The target is a bacterial protein containing an HD/PDEase domain, a fold commonly found in metal-dependent phosphohydrolases. The site combined a helical face, bearing both acidic and hydrophobic side chains, with neighbouring loops and the C-terminal tail. The binder was a nanobody, numbered here sequentially like the target.

Target sequence: MSELTKLAKALDFCVQAHRGQFRDGEAAVPYACHPVEVMLTLRHQAGVTDEEHLCAALLHDTVEDTEVTLLDIRKEFGERVAEIVGEVTRDEPERPEGMDKHEHWMMKTGLFLEEIRGMSWEARMIKLSDRLSNIRESEMTRSGYKLERYRMQTVWILQEIPGETHPGLWDAIAAVIGQDAASVALAPRYPES

Starting nanobody: QVQLVESGGGLVQAGGSLRLSCAASGFISRIRMSAWYRQAPGKEREWVAAITSYFGLARYADSVKGRFTISRDNAKNTVYLQMNSLKPEDTAVYYCNVFFKGRGGGSETYWGQGTQVTVSA

Predicted structure:
Amino acid sequence: MSELTKLAKALDFCVQAHRGQFRDGEAAVPYACHPVEVMLTLRHQAGVTDEEHLCAALLHDTVEDTEVTLLDIRKEFGERVAEIVGEVTRDEPERPEGMDKHEHWMMKTGLFLEEIRGMSWEARMIKLSDRLSNIRESEMTRSGYKLERYRMQTVWILQEIPGETHPGLWDAIAAVIGQDAASVALAPRYPES
Amino acid sequence: QVQLVESGGGLVQAGGSLRLSCAASGFISRIRMSAWYRQAPGKEREWVAAITSYFGLARYADSVKGRFTISRDNAKNTVYLQMNSLKPEDTAVYYCNVFFKGRGGGSETYWGQGTQVTVSA
């Protein structure tokens, strides 16, 4: 059985889809390094060996950040991979003229947290791996308002994803922002109504 | 598919109040956000208010803040716009809009046919 053939195909697809995209700031680091890091975190830190789950991790930003569609993913990788990628692809309503950027960010964050509540275990594992990668980078590269709101969103995500989903990933994320299970439980929640 | 029906429009004097309703029917469980827009004659359609389905986070255009309130009754699948202290410049056709997550990840929006609001001096 060549169980890595699908994964190798997903890696090639990921690299091609993100061609010409780069990580924040300098044009020195190809964007595809991020979904590769997320997949490797899932594989080696979280212990996932399910090939389709790992494929979904590699592909998790393709629909969100490129011209790739869920139909493309379904055709190339099957229904299960497409379902997982669909779960992790955020709803991104356009900002109406007249809504300020902070209000729009709050609404998008609320939609994102609602999505997380409905996610499968597979999708939540990808979100934890993705957040761990992004919060580490944000602590190194962001400051001021942008960093503080990203930390706040991270706390809200940890309040929505139970620690038993994967304690190792959950605790690692909390530690990056100087939190633990007790402090996350006591932190202010995303405002409702 | 989802269908939207607005109601509650009409003629009212400046300073008065109206309550608009937008009733959703069809496959409605995937509605993620609801909004009101308006379009005055000869002008572009403009956003008025929005509310998220689960957390109920409401936001308003500056021109209506403090006067209009958006709300949602999830049991009735109905979104409301309470319009108080109406001004002649609020005269427009008001449209309901919903943001809907399609099965398999795609996003869609749906529009109602609109309801006329006329505010006389």

All structures and changes in binding were computed by a model, and none was measured. Each round altered the best design so far, called the reference. Substituted residues are the binder's, and the partners they contact are the target's.

## Round 1: Lys101

Lys101 in CDR3, which hydrogen-bonded to the Thr89 backbone and lay against Asp91, was changed to Ile. The prediction flagged a possible loss of affinity. No reliable pose emerged, though Ile cannot supply that side-chain hydrogen bond.

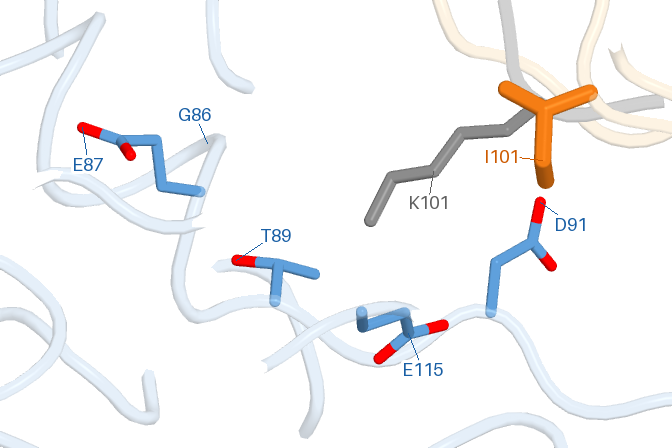
Lys101 to Ile near Thr89 and Asp91, with the old side chain gray, the new one orange and target residues blue. The close-ups each come from a single predicted structure, whose polar contacts are dashed; some don't hold up in repeat predictions, and the text doesn't count them.

## Round 2: Thr52 and Gly105

Thr52 to Tyr in CDR2 accompanied Gly105 to Tyr in CDR3. Thr52 had rested on Met107, while Gly105 grazed Leu70. Predicted affinity stood below that of the reference. The pose was uncertain, and either bulky ring might have caused crowding.

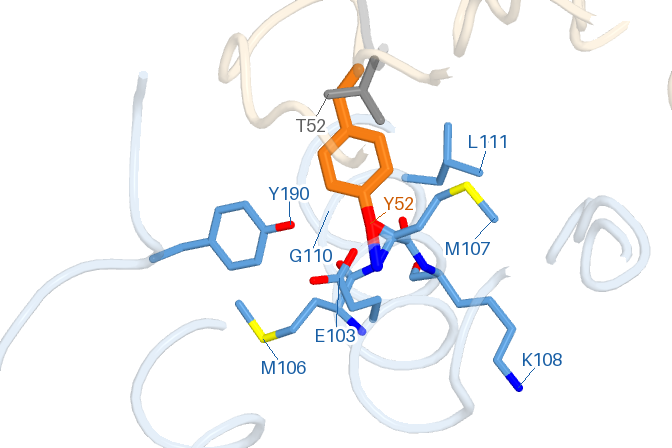
Thr52 to Tyr near target Met107, Gly110 and Leu111.

## Round 3: Arg59

Arg59 in CDR2, lying against Glu103 and Met107, became Tyr. This form was predicted to grip the target more tightly and became the reference. Tyr59 kept both contacts and added Met99, while binder Leu57 shifted toward the target's tail. An aromatic ring probably suited the methionine-rich surface better than a charged group.

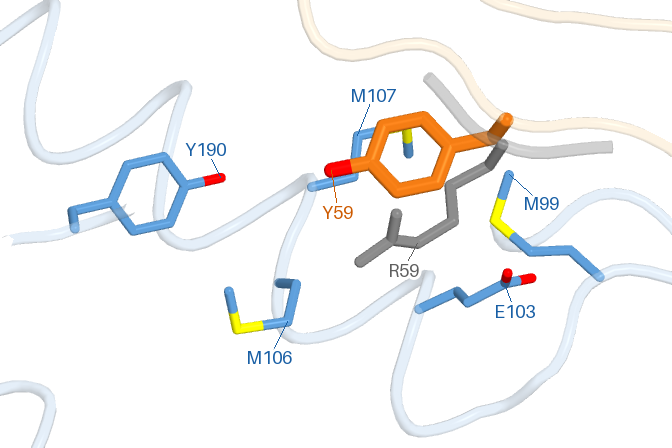
Arg59 to Tyr near target Met99, Glu103 and Met107.

## Round 4: Gly106

Gly106 in CDR3, which only brushed Asp91, became Lys. The model favoured interaction under this variant, and it was carried forward. Lys106 lay against Val63 and hydrogen-bonded to the backbones of Val63 and Thr66. Its long side chain apparently gave the loop an extra anchor on exposed carbonyls.

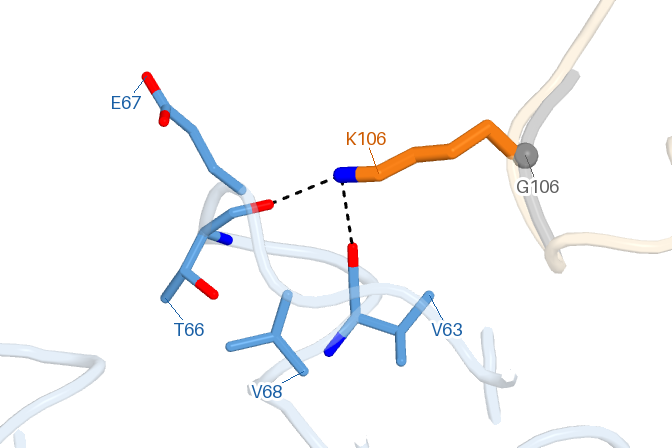
Gly106 to Lys near target Val63 and Thr66.

## Round 5: Leu57

Leu57 in CDR2, touching the tail from Tyr190 to Ser193, became Phe. The computed result was an improvement in binding, and Phe57 was retained. The ring sat against Gly110 and Tyr190, and binder Tyr59 gained a hydrogen bond to Tyr190. A flat ring may have fitted well over the space that glycine leaves on a helix.

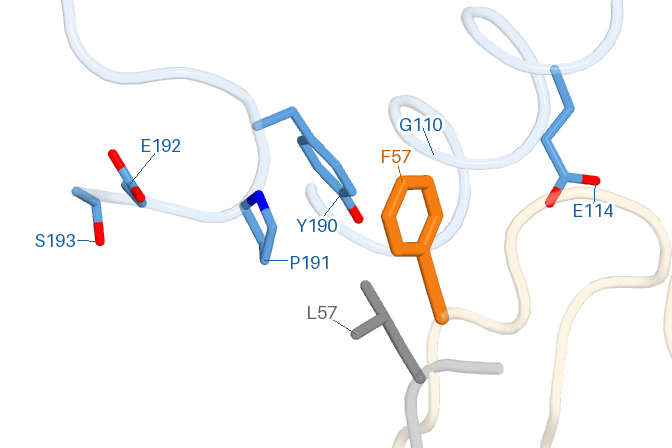
Leu57 to Phe near target Gly110 and Tyr190.

## Round 6: Gly102

Gly102 in CDR3, which had no persistent target contact, became Ala. The model flagged a possible large loss of affinity. Ala102 made no persistent contact either, so contacts did not explain the result. The loop may have needed a backbone conformation accessible to glycine.

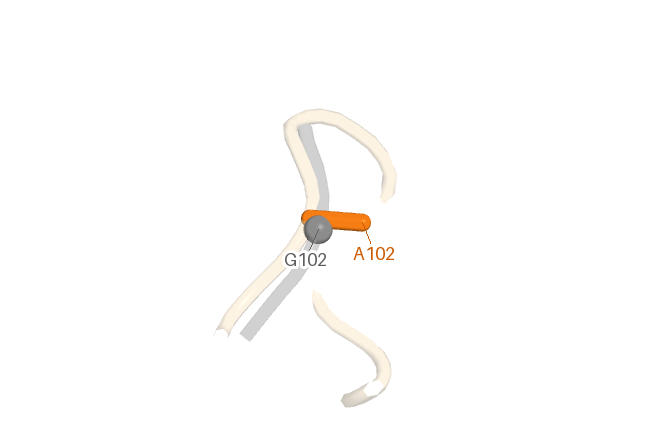
Gly102 to Ala, with no target residue close enough to be drawn.

## Round 7: Phe99

Phe99 in CDR3, spread across Asp91, Glu92 and Pro93, became Asn. Predicted affinity fell far below that of the reference. Asn99 touched only Pro93, and binder Met33 and Thr52 lost contact with Leu111. The small amide probably could not replace the ring's broad packing surface.

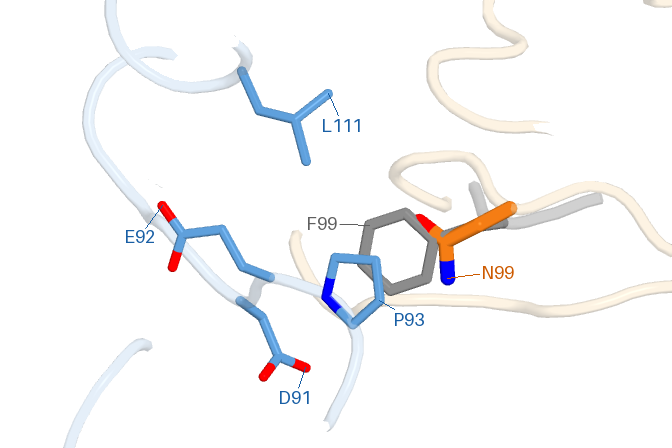
Phe99 to Asn near target Asp91, Glu92 and Pro93.

## Round 8: Phe57 and Tyr59

Phe57 and Tyr59 both became Ile. Phe57 had contacted Gly110 and Tyr190, while Tyr59 rested on Met107 and hydrogen-bonded to Tyr190. The modelled grip loosened. Ile57 kept only Tyr190, and Ile59 touched Met99 and Glu103 without the hydrogen bond. Hydrophobicity alone seemed insufficient, although the two effects could not be separated.

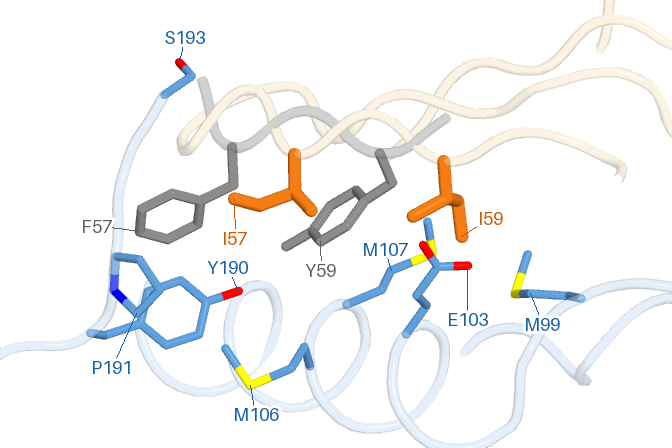
Phe57 to Ile and Tyr59 to Ile near target Met99, Glu103, Met107 and Tyr190.

## Round 9: Met33 and Lys101

Met33 to Tyr in CDR1 accompanied Lys101 to Arg. Met33 had lain against Met107 and Leu111, and Lys101 bonded to the Gly86 and Thr89 backbones. Interaction was predicted to be strongly disfavoured. Arg101 kept those bonds and added salt bridges to Asp91 and Glu115, while Tyr33 lost Leu111. The added charge pairs did not rescue the variant, but neither substitution could be singled out.

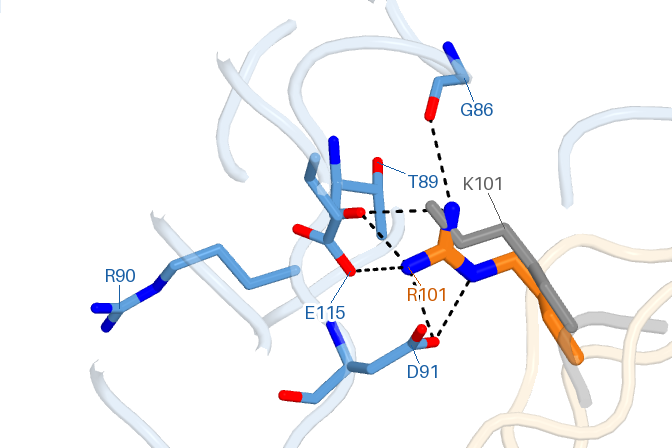
Lys101 to Arg near target Gly86, Thr89, Asp91 and Glu115.

## Round 10: Tyr54 and Phe99

Tyr54 to Thr in CDR2 accompanied Phe99 to Pro. Tyr54 had touched Glu114 and bonded to it through the backbone, while Phe99 covered Asp91 to Pro93. The computed result was a large loss of binding. Thr54 preserved both interactions, whereas Pro99 had no lasting contact. This suggested position 99 as the cause without isolating it.

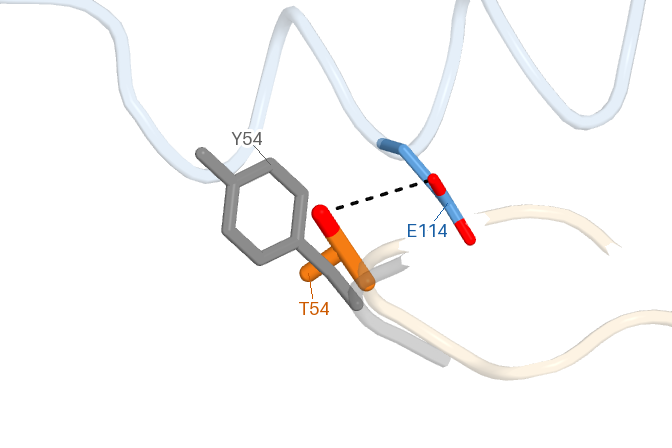
Tyr54 to Thr beside target Glu114.

## Round 11: Phe57

Phe57, seated against Gly110 and Tyr190, became Trp. The prediction flagged a possible drop in affinity. Trp57 kept both partners, reached Glu192 and hydrogen-bonded to the Pro191 backbone. These additions did not explain the decline, though the larger ring may have fitted less comfortably.

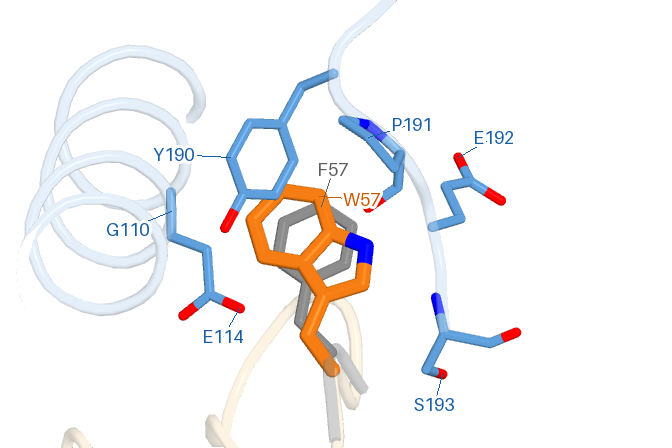
Phe57 to Trp near target Gly110, Tyr190, Pro191 and Glu192.

## Round 12: Lys101

Lys101, bonded to the Gly86 and Thr89 backbones, became Gly. Modelled affinity stood below that of the reference. Gly101 merely grazed Asp91, and binder Gly104 and Lys106 lost backbone partners at Leu70 and Thr66. Together with the Ile result, this suggested that the lysine helped secure CDR3.

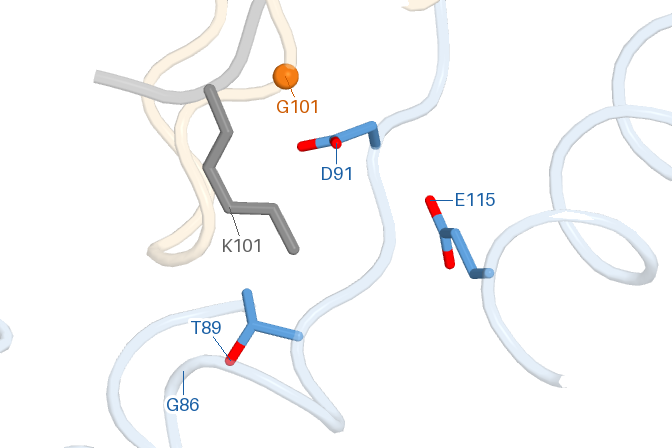
Lys101 to Gly near target Gly86, Thr89 and Asp91.

## Round 13: Gly105

Gly105, in faint contact with Val63, Leu70 and Thr89, became Met. This form was predicted to hold the target far less tightly. Met105 only brushed Asp91, and binder Gly104 lost its backbone bond to Leu70. A bulky side chain probably displaced the loop, as Tyr may also have done in round 2.

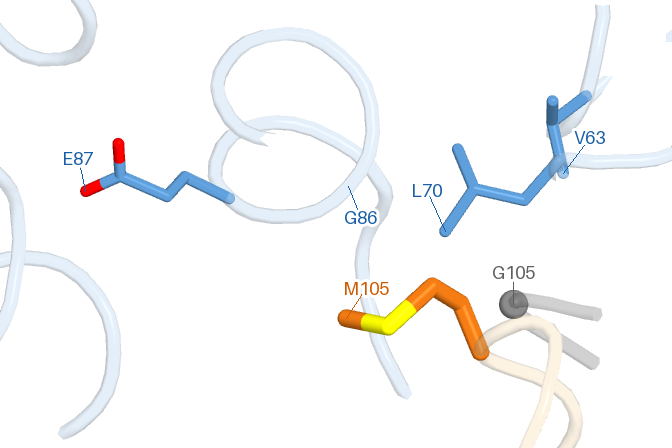
Gly105 to Met near target Val63 and Leu70.

## Round 14: Arg32

Arg32 in CDR1, salt-bridged to Asp91, became Phe. The model strongly disfavoured interaction under this variant. Phe32 lay against Asp91, Pro93 and Leu111, while binder Met33 lost Leu111 and Phe99 lost Asp91. The ring probably disturbed its neighbours and left an acidic patch without its counter-charge.

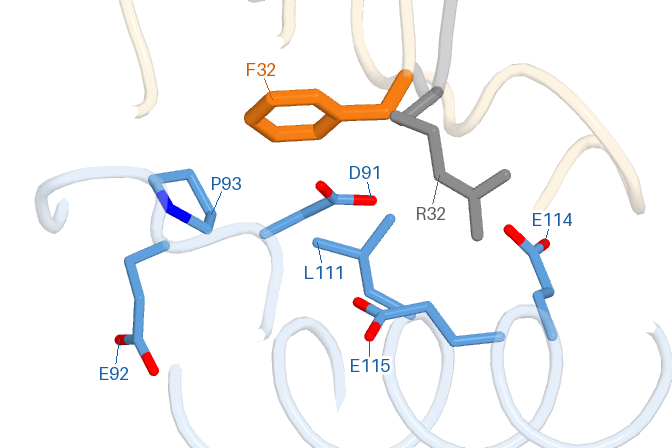
Arg32 to Phe near target Asp91, Pro93 and Leu111.

## Round 15: Ser53 and Phe55

Ser53 to Arg accompanied Phe55 to Gly in CDR2. Ser53 had skimmed Glu114, while Phe55 touched Glu114 and Arg117 and bonded to Glu114 through its backbone. Computed binding improved, and the pair entered the reference. The backbones of binder residues 53 through 56 now all hydrogen-bonded to Glu114, and Arg53 formed no salt bridge. The loop may have cupped the carboxylate better, but neither substitution was tested alone.

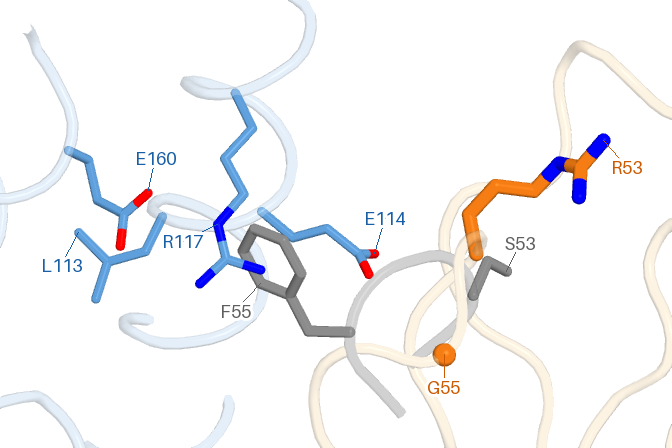
Ser53 to Arg and Phe55 to Gly near target Glu114 and Arg117.

## Round 16: Arg32 and Phe57

Arg32 to Lys accompanied Phe57 to Leu. Arg32 had salt-bridged Asp91 and Glu115, while Phe57 contacted Gly110, Glu114, Arg117 and Tyr190. The prediction flagged a possible large loss of affinity. Lys32 kept the Glu115 bridge but not the one to Asp91, and Leu57 lost Glu114 and Arg117. Both may have contributed, and round 5 had already favoured Phe over Leu.

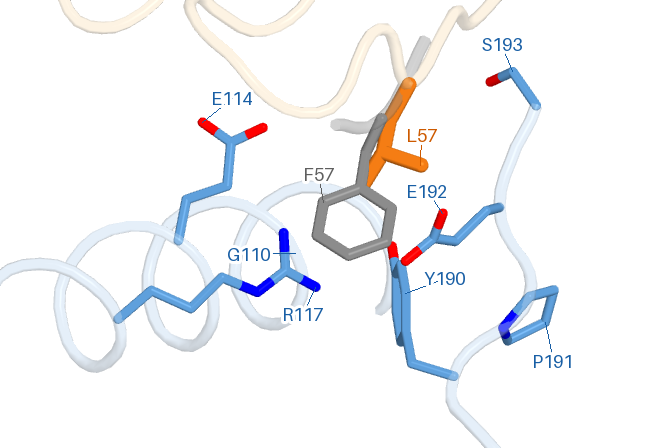
Phe57 to Leu near target Gly110, Glu114, Arg117 and Tyr190.

## Round 17: Phe99

Phe99, now touching Leu111 as well as Asp91 to Pro93, was again changed to Asn. Predicted affinity stood far below that of the reference. No dependable pose was obtained, but the outcome agreed with round 7 in suggesting a need for the ring.

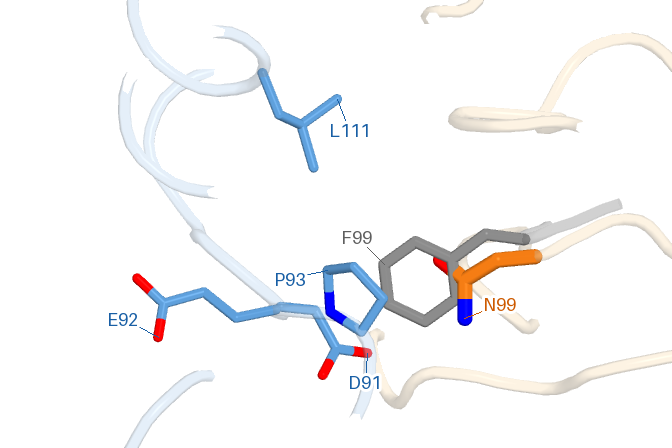
Phe99 to Asn near target Asp91, Glu92, Pro93 and Leu111.

## The resulting design

The best design came from round 15 and carried Ser53 to Arg, Phe55 to Gly, Leu57 to Phe, Arg59 to Tyr and Gly106 to Lys. It was predicted to bind far better than the starting nanobody, with a confidently modelled interface.

Final nanobody: QVQLVESGGGLVQAGGSLRLSCAASGFISRIRMSAWYRQAPGKEREWVAAITRYGGFAYYADSVKGRFTISRDNAKNTVYLQMNSLKPEDTAVYYCNVFFKGRGGKSETYWGQGTQVTVSA

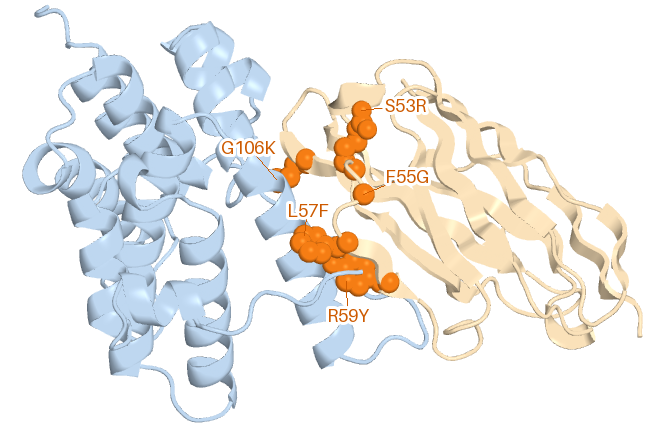
The final complex, with the target pale blue, the binder pale orange and side chains that differ from the start as orange spheres.

## What the target wants

The predictions favoured aromatic side chains at three binder positions: Phe57 over Gly110 and Tyr190, Tyr59 against Met107 with a hydrogen bond to Tyr190, and Phe99 across Asp91 to Pro93. They favoured Arg32 between Asp91 and Glu115, and lysines at 101 and 106 reaching target backbone carbonyls. The preferred CDR2 loop, carrying Arg53 and Gly55, surrounded Glu114 with backbone hydrogen bonds. Binder Met33 and Thr52 covered Leu111, though neither was varied alone.

The predictions argued against replacing binder Gly102 or Gly105, removing the ring at 99, losing the charge at 32 or 101, and exchanging Phe57 for either Leu or Trp. Additional contacts alone did not ensure better predicted binding.